# Fitting a nanobody to a bacterial CoA-binding domain protein

How does a binder grip a surface where oily side chains are scattered among charges and exposed backbone? This loop-rich site on a bacterial CoA-binding domain-containing protein poses that problem: covering its nonpolar patches risks stripping water from polar neighbours, which then need new partners.

Target sequence: MHPEHFLFTGTEGGHMSQSPGQLNSGGDAACELPRGNPPEEQIRRLLGEIRSVAIVGISDKPERDSYRVAAYLQRQGYYILPVNPNVSEVLGEKAYRQLTELPEKPDAVVVFRRPDAVPEIVEQARQVGAKILWLQLGIVNNAAADKARAAGMIVVQNRCIMQDHLRLQTALPDP

Starting nanobody: QVQLQESGGGLVQPGGSLRLSCAASGTLSSIPRIGWYRQAPGKERELVASINSKGYANYAESVEGRFTISRDNVKNTLYLQMNSLKPEDTAMYYCRDNRKPSWGQGTQVTVSS

Co-folded model of the target and the binder:
Amino acid sequence: MHPEHFLFTGTEGGHMSQSPGQLNSGGDAACELPRGNPPEEQIRRLLGEIRSVAIVGISDKPERDSYRVAAYLQRQGYYILPVNPNVSEVLGEKAYRQLTELPEKPDAVVVFRRPDAVPEIVEQARQVGAKILWLQLGIVNNAAADKARAAGMIVVQNRCIMQDHLRLQTALPDP
Amino acid sequence: QVQLQESGGGLVQPGGSLRLSCAASGTLSSIPRIGWYRQAPGKERELVASINSKGYANYAESVEGRFTISRDNVKNTLYLQMNSLKPEDTAMYYCRDNRKPSWGQGTQVTVSS
């Protein structure tokens, strides 16, 4: 299912209002296609294995895609760890300024930030030992993804984790 | 590790009510988010409701307005109050720490016309 009210690029930030899906301001990097996404079978397995999900760039406004995706994951039983220095609480969970301040290691890091913010997020994800880096719709940074993979992470780019979960119907752990 | 045990299931007519209990062997408040899940025959398990240590609750769309999750940290017990039960609510119900992979024995709820 394609999230229609999600659609106007599907990401937070990336232009004057920092909305997701804004293309980079220059060059070929602004339109790069994702490389190295795992096969669907692996994505299905990963969605069934992860328990905790850090959501970087999450909004506290219910109409924003990052909120809606986080709410969906919470309803599916994932433990949500909001990350945004401008938000204090989302969906009843405390928000943290950055990944390195999380009270526990997230299994996955889901990113709703402009592609040029991804390298810093990769470094923080490496420091906390996250296993998966998931860049939402419209967010591609192959150089940063390569670095994350070299550090041992599995990287998904330019996909909506909510849509993949709905389509693949990955069960909670122990299906 | 906190152990969880479900109880309170049974047979009820459509429109009826049941209250499920989930007794914790340790400190319930140490679990950041705990939930009720259900599995109908031939279907996958689904989250029904969850609640964090501050009392923030989340519900599946199919049960919102009919079910209420609550926790009693003194008694170390999680509850699911189920009102206006429908045949489609028939399932095995489980409580679970949202971070953990394991499931208990569950408690059967059967809504039969």
């Amino acid at each position: 299912m394609h999230p229609e009210h999600f659609l106007f690029t599907g990401t937070e930030g990336g232009h004057m209002s920092q909305s997701p899906g804004q293309l980079n301001s220059g060059g070929d990097a602004a339109c790069e296609l994702p490389r190295g996404n795992p096969p669907e079978e692996q994505i299905r397995r990963l969605l069934g294995e992860i328990r905790s999900v850090a959501i970087v760039g999450i909004s506290d406004k219910p109409e924003r895609d990052s909120y809606r995706v986080a709410a969906y994951l919470q309803r599916q039983g994932y433990y949500i760890l909001p990350v945004n220095p401008n938000v204090s609480e989302v969906l009843g969970e405390k928000a943290y300024r950055q990944l390195t301040e999380l009270p526990e290691k997230p299994d996955a890091v889901v990113v709703f930030r402009r592609p040029d913010a991804v390298p810093e997020i990769v470094e923080q994800a490496r420091q906390v030992g996250a296993k998966i880096l998931w860049l939402q719709l419209g967010i591609v940074n192959n150089a940063a993804a390569d670095k994350a993979r070299a550090a041992g992470m599995i990287v998904v780019q330019n996909r909506c984790i909510m849509q993949d979960h709905l389509r693949l119907q990955t069960a909670l752990p122990d299906p | 590790q906190v152990q969880l045990q479900e109880s309170g299931g049974g047979l009820v007519q459509p429109g009826g009510s049941l209250r499920l209990s989930c007794a914790a062997s340790g400190t319930l408040s140490s679990i950041p988010r705990i939930g009720w899940y259900r599995q109908a025959p031939g279907k996958e398990r689904e989250l029904v409701a969850s609640i964090n240590s501050k009392g923030y609750a989340n519900y599946a769309e199919s049960v919102e307005g009919r079910f209420t999750i609550s926790r009693d940290n003194v008694k170390n017990t999680l509850y699911l109050q189920m009102n206006s039960l429908k045949p489609e609510d028939t399932a095995m119900y489980y409580c679970r720490d949202n971070r953990k992979p394991s499931w208990g024995q569950g408690t059967q709820v059967t809504v039969s016309s």

All structures and binding effects here are model predictions, and experiments might show something different. Numbering runs sequentially along each chain and follows no antibody scheme.

At the start, the binder's CDR1 loop sets Pro32 against target Tyr79 and pairs Arg33 with target Glu93. CDR2 meets target Arg75, Leu91 and Gly92, while CDR3 lies by target Arg51, Gly77 and Tyr79. The framework reaches target Leu172 near the C terminus. Every substitution is in the binder, and each mutant is compared with the reference, the best design up to that point.

1. Pro32Lys with Tyr59Phe makes predicted binding weaker. In the reference, Pro32 rests on target Tyr79 and the backbone of Tyr59 hydrogen-bonds to target Arg75, but the mutant cannot be placed reliably. Phenylalanine could keep a backbone bond, which casts suspicion on the lysine without isolating it.

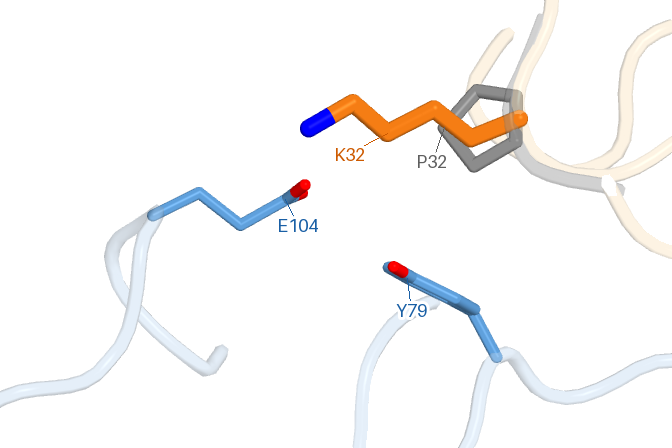
Pro32Lys overlaid on the earlier pose, with the old side chain gray, the new one orange, and target Tyr79 and Glu104 blue. Each close-up shows one of several predicted models, with close polar atoms joined by dashes; the text follows the consensus of the predictions, so the two can differ.

2. Tyr59Glu plus Pro101Trp is expected to hurt. Tyr59 bonds through its backbone to target Arg75, and Pro101 grazes target Arg51. The mutant has no dependable binding mode, and either the added charge or the added bulk could be responsible.

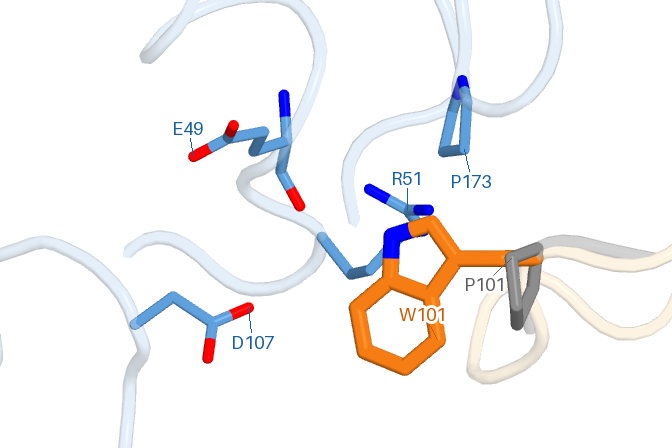
Pro101Trp overlaid on the earlier pose, near target Glu49, Arg51 and Pro173.

3. Arg96Tyr leaves predicted binding about the same. Tyrosine removes a positive charge from beside target Arg51 but only brushes that residue, and binder Asn58 gains a hydrogen bond to the backbone of target Gln74. These contacts do not explain why nothing improves, and Arg96 stays.

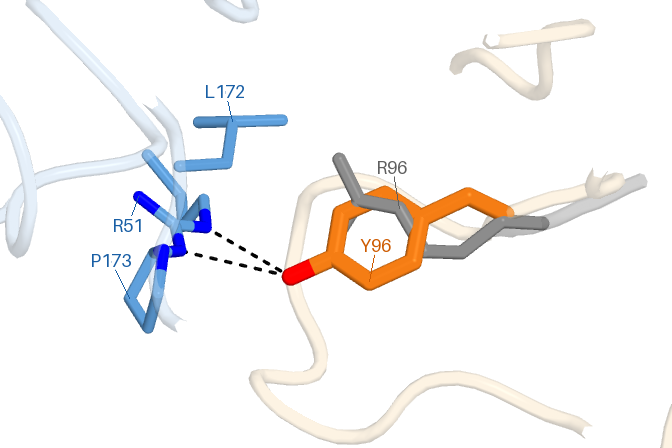
Arg96Tyr with target Arg51, Leu172 and Pro173.

4. With Pro32Phe, predicted binding is weaker. An aromatic ring might seem a natural partner for target Tyr79, yet the complex becomes uncertain. Proline's compact ring may fit better there, or its restricted backbone may shape CDR1.

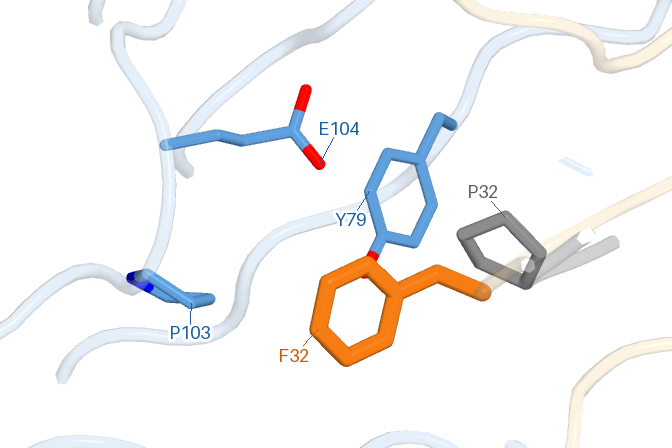
Pro32Phe with target Tyr79, Pro103 and Glu104.

5. Ser53Lys and Lys100Thr together weaken predicted binding. Ser53 has no consistent partner, and Lys100 only skims target Arg51. Such sparse contacts do not explain why the mutant lacks a convincing placement.

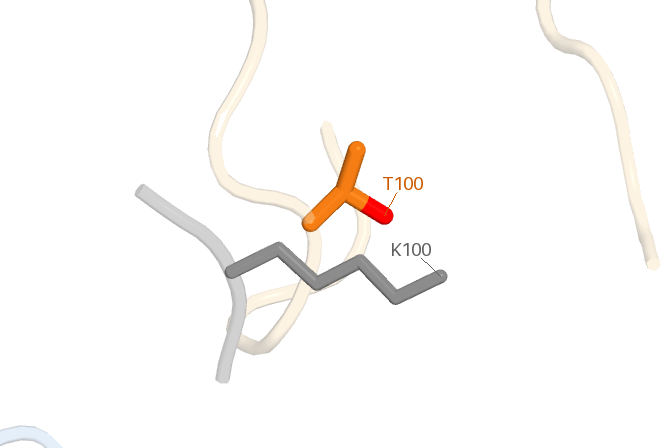
Lys100Thr, with no target residue near enough to draw.

6. Pro101Val is expected to help, and this mutant becomes the reference. Valine settles against target Arg51, which proline hardly reaches, and binder Arg33 gains contact with target Tyr79. Arginine has a hydrocarbon stem beneath its charged tip, so a small nonpolar neighbour plausibly suits it.

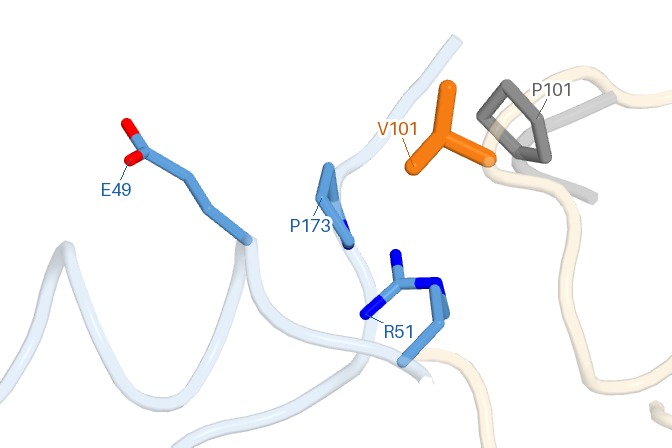
Pro101Val with target Glu49, Arg51 and Pro173.

7. Tyr56Glu makes predicted binding much weaker. The tyrosine covers target Leu91 and Gly92, whereas the mutant finds no reliable fit. A carboxylate is costly to take out of water and probably a poor replacement for a ring on this uncharged patch.

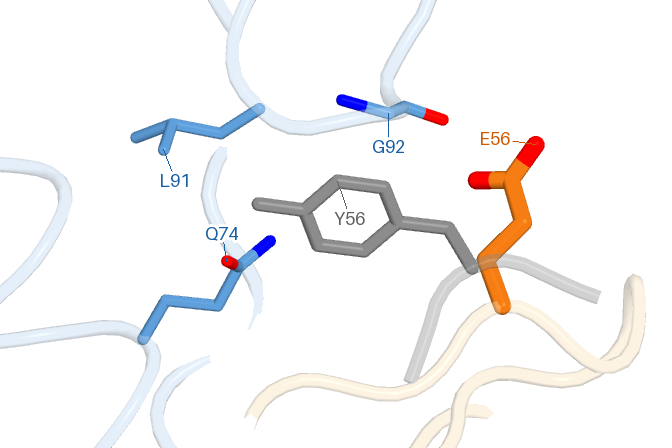
Tyr56Glu with target Gln74, Leu91 and Gly92.

8. Asn98Ile gives stronger predicted binding and is carried forward. In the current reference, Asn98 makes only glancing contact with target Arg51, Gly77 and Tyr79. Isoleucine sits firmly against Tyr79, likely a better match for the aromatic ring, and binder Asn58 gains a hydrogen bond to target Gln74.

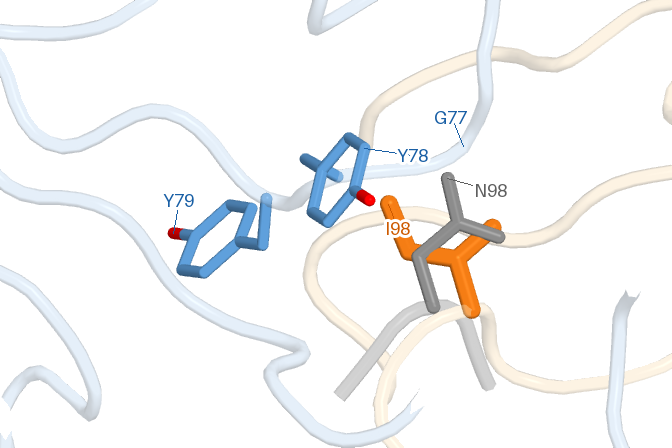
Asn98Ile with target Gly77, Tyr78 and Tyr79.

9. Combining Pro32Met with Arg33Gly is expected to hurt badly. Both original residues lean on target Tyr79, and Arg33 forms a salt bridge with target Glu93. No trustworthy complex emerges, perhaps because the pair both removes a charge and loosens CDR1.

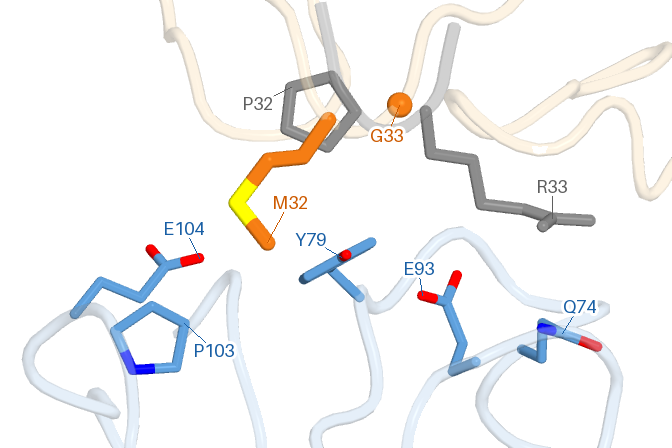
Pro32Met and Arg33Gly with target Tyr79, Glu93 and Glu104.

10. Tyr56His makes little difference to predicted binding, so the reference keeps tyrosine. Histidine covers the same target residues, Leu91 and Gly92. Set beside the glutamate result, this suggests that a flat ring matters more than tyrosine's particular hydroxyl.

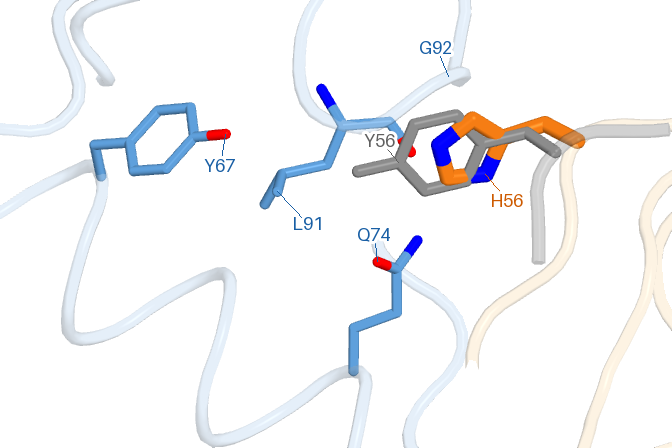
Tyr56His with target Tyr67, Leu91 and Gly92.

11. For Tyr56Phe with Arg99Phe, predicted binding is far weaker. In the reference, Tyr56 covers target Leu91 and Gly92, while Arg99 lies along target Tyr79 and forms a salt bridge with target Glu104. The mutant's placement is uncertain. Since position 56 keeps a ring, losing arginine is the likelier cause, though neither substitution is tested alone.

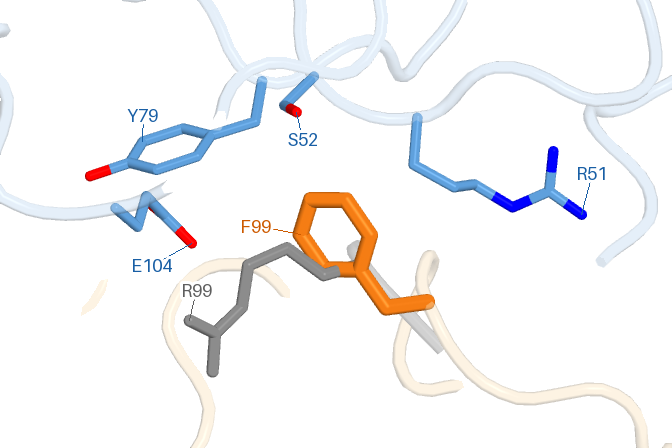
Arg99Phe with target Arg51, Tyr79 and Glu104.

12. Asn52Ser sharply weakens predicted binding. Asparagine hydrogen-bonds to the backbone of target Gly92, and serine, apparently too short to do so, keeps only a faint contact. Binder Arg33 also loses its hold on target Tyr79, so the disturbance extends beyond CDR2.

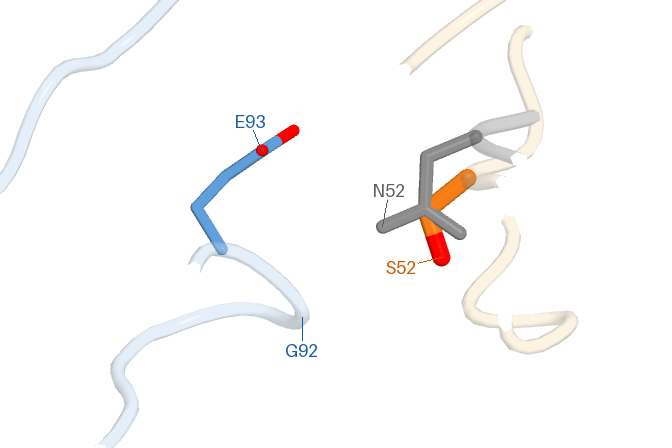
Asn52Ser with target Gly92 and Glu93.

13. Tyr56Arg paired with Arg99His is expected to hurt greatly. The pair removes both the ring over target Leu91 and Gly92 and the long cation that reaches target Glu104. The mutant has no well-defined fit, and the two effects cannot be separated.

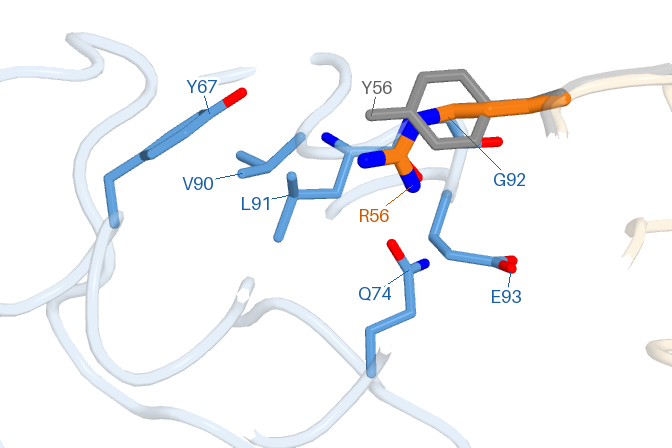
Tyr56Arg overlaid on the earlier pose, near target Leu91, Gly92 and Glu93.

14. Pro32Ile leaves predicted binding much weaker. Proline's contact with target Tyr79 gives way to an uncertain complex. Both an aliphatic and an aromatic replacement now fare poorly alone, suggesting that proline contributes geometry as well as nonpolar surface.

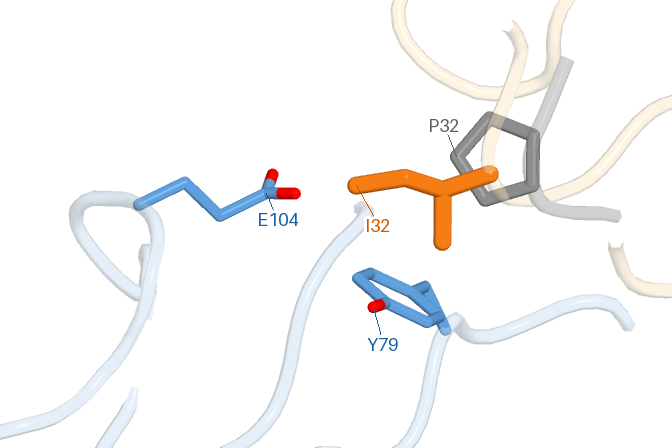
Pro32Ile with target Tyr79 and Glu104.

15. With Lys54His, predicted binding is essentially unchanged, and lysine stays. Its salt bridge to target Glu89 disappears in the mutant, where histidine finds no lasting partner. This ion pair seems to add little, possibly because water serves both charges nearly as well.

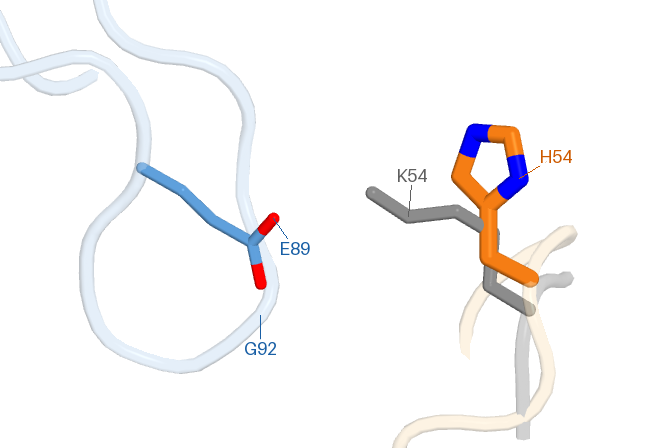
Lys54His with target Glu89 and Gly92.

16. Ser53Lys together with Asn58Val makes predicted binding stronger, and both enter the reference. Position 53 has no regular target contact before or after. Position 58 trades a hydrogen bond to target Gln74 for packing against Gln74 and Arg75. A closer fit to that helix is a plausible explanation, but neither substitution can take the credit alone.

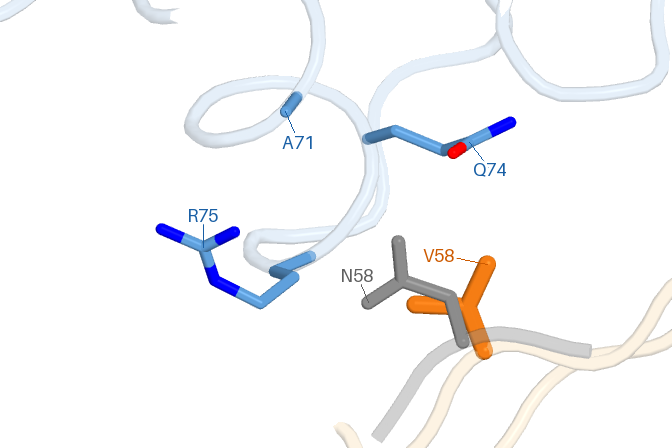
Asn58Val with target Ala71, Gln74 and Arg75.

17. Asn52Ile is expected to hurt severely. Isoleucine's side chain cannot make asparagine's hydrogen bond to the backbone of target Gly92, and the mutant cannot be positioned with confidence. Together with the serine result, this implies a need for both polarity and reach.

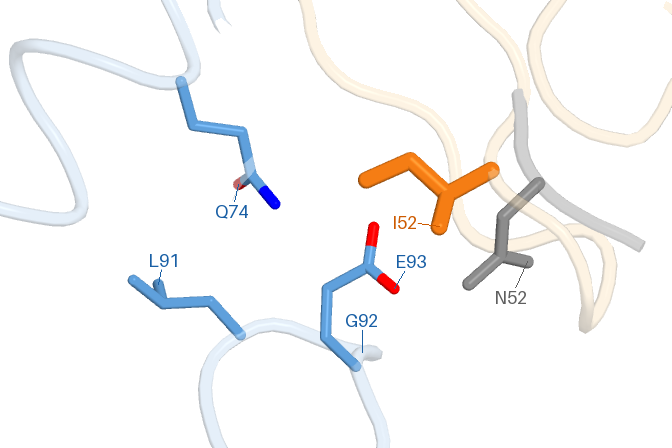
Asn52Ile with target Leu91, Gly92 and Glu93.

18. Arg33Gln gives far weaker predicted binding. Glutamine still lies against target Tyr79, but the salt bridge to target Glu93 is gone. Binder Asn52 gains a hydrogen bond to Glu93 and binder Arg45 meets target Leu172, yet these do not compensate, which points to the importance of the charge.

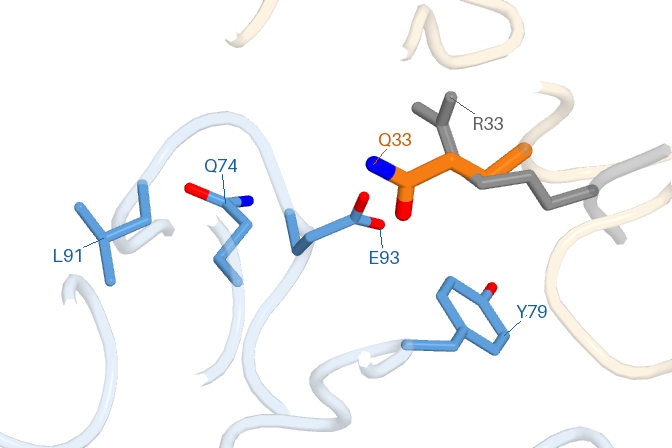
Arg33Gln with target Tyr79 and Glu93.

The best design overall is mutant 16, which carries Ser53Lys, Asn58Val, Asn98Ile and Pro101Val. Its predicted binding is much stronger than that of the starting nanobody, and its interface is modelled with confidence.

Final sequence: QVQLQESGGGLVQPGGSLRLSCAASGTLSSIPRIGWYRQAPGKERELVASINKKGYAVYAESVEGRFTISRDNVKNTLYLQMNSLKPEDTAMYYCRDIRKVSWGQGTQVTVSS

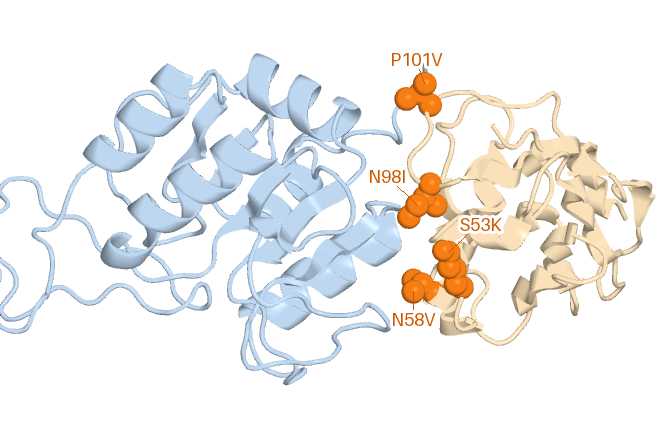
The final complex, with the target pale blue, the binder pale orange and side chains that differ from the start as orange spheres.

What does this target want? The predictions favor keeping Pro32 against target Tyr79, positive Arg33 opposite target Glu93, Asn52 bonded to the backbone of target Gly92, and a ring such as tyrosine or histidine at position 56 over target Leu91. Binder Arg99, paired with target Glu104, also looks worth keeping, although that evidence comes only from double mutants.

Around these anchors, the predictions favor branched nonpolar side chains: isoleucine at 98 against target Tyr79, valine at 101 against target Arg51 and, less certainly, valine at 58 against target Gln74 and Arg75. They disfavor bulky replacements for Pro32, a neutral residue at 33, a shorter or nonpolar one at 52, and an acid at 56. Charges need judging one at a time, since removing the binder's charge at 54 or 96 scarcely alters predicted binding, while removing it at 33 is expected to hurt greatly.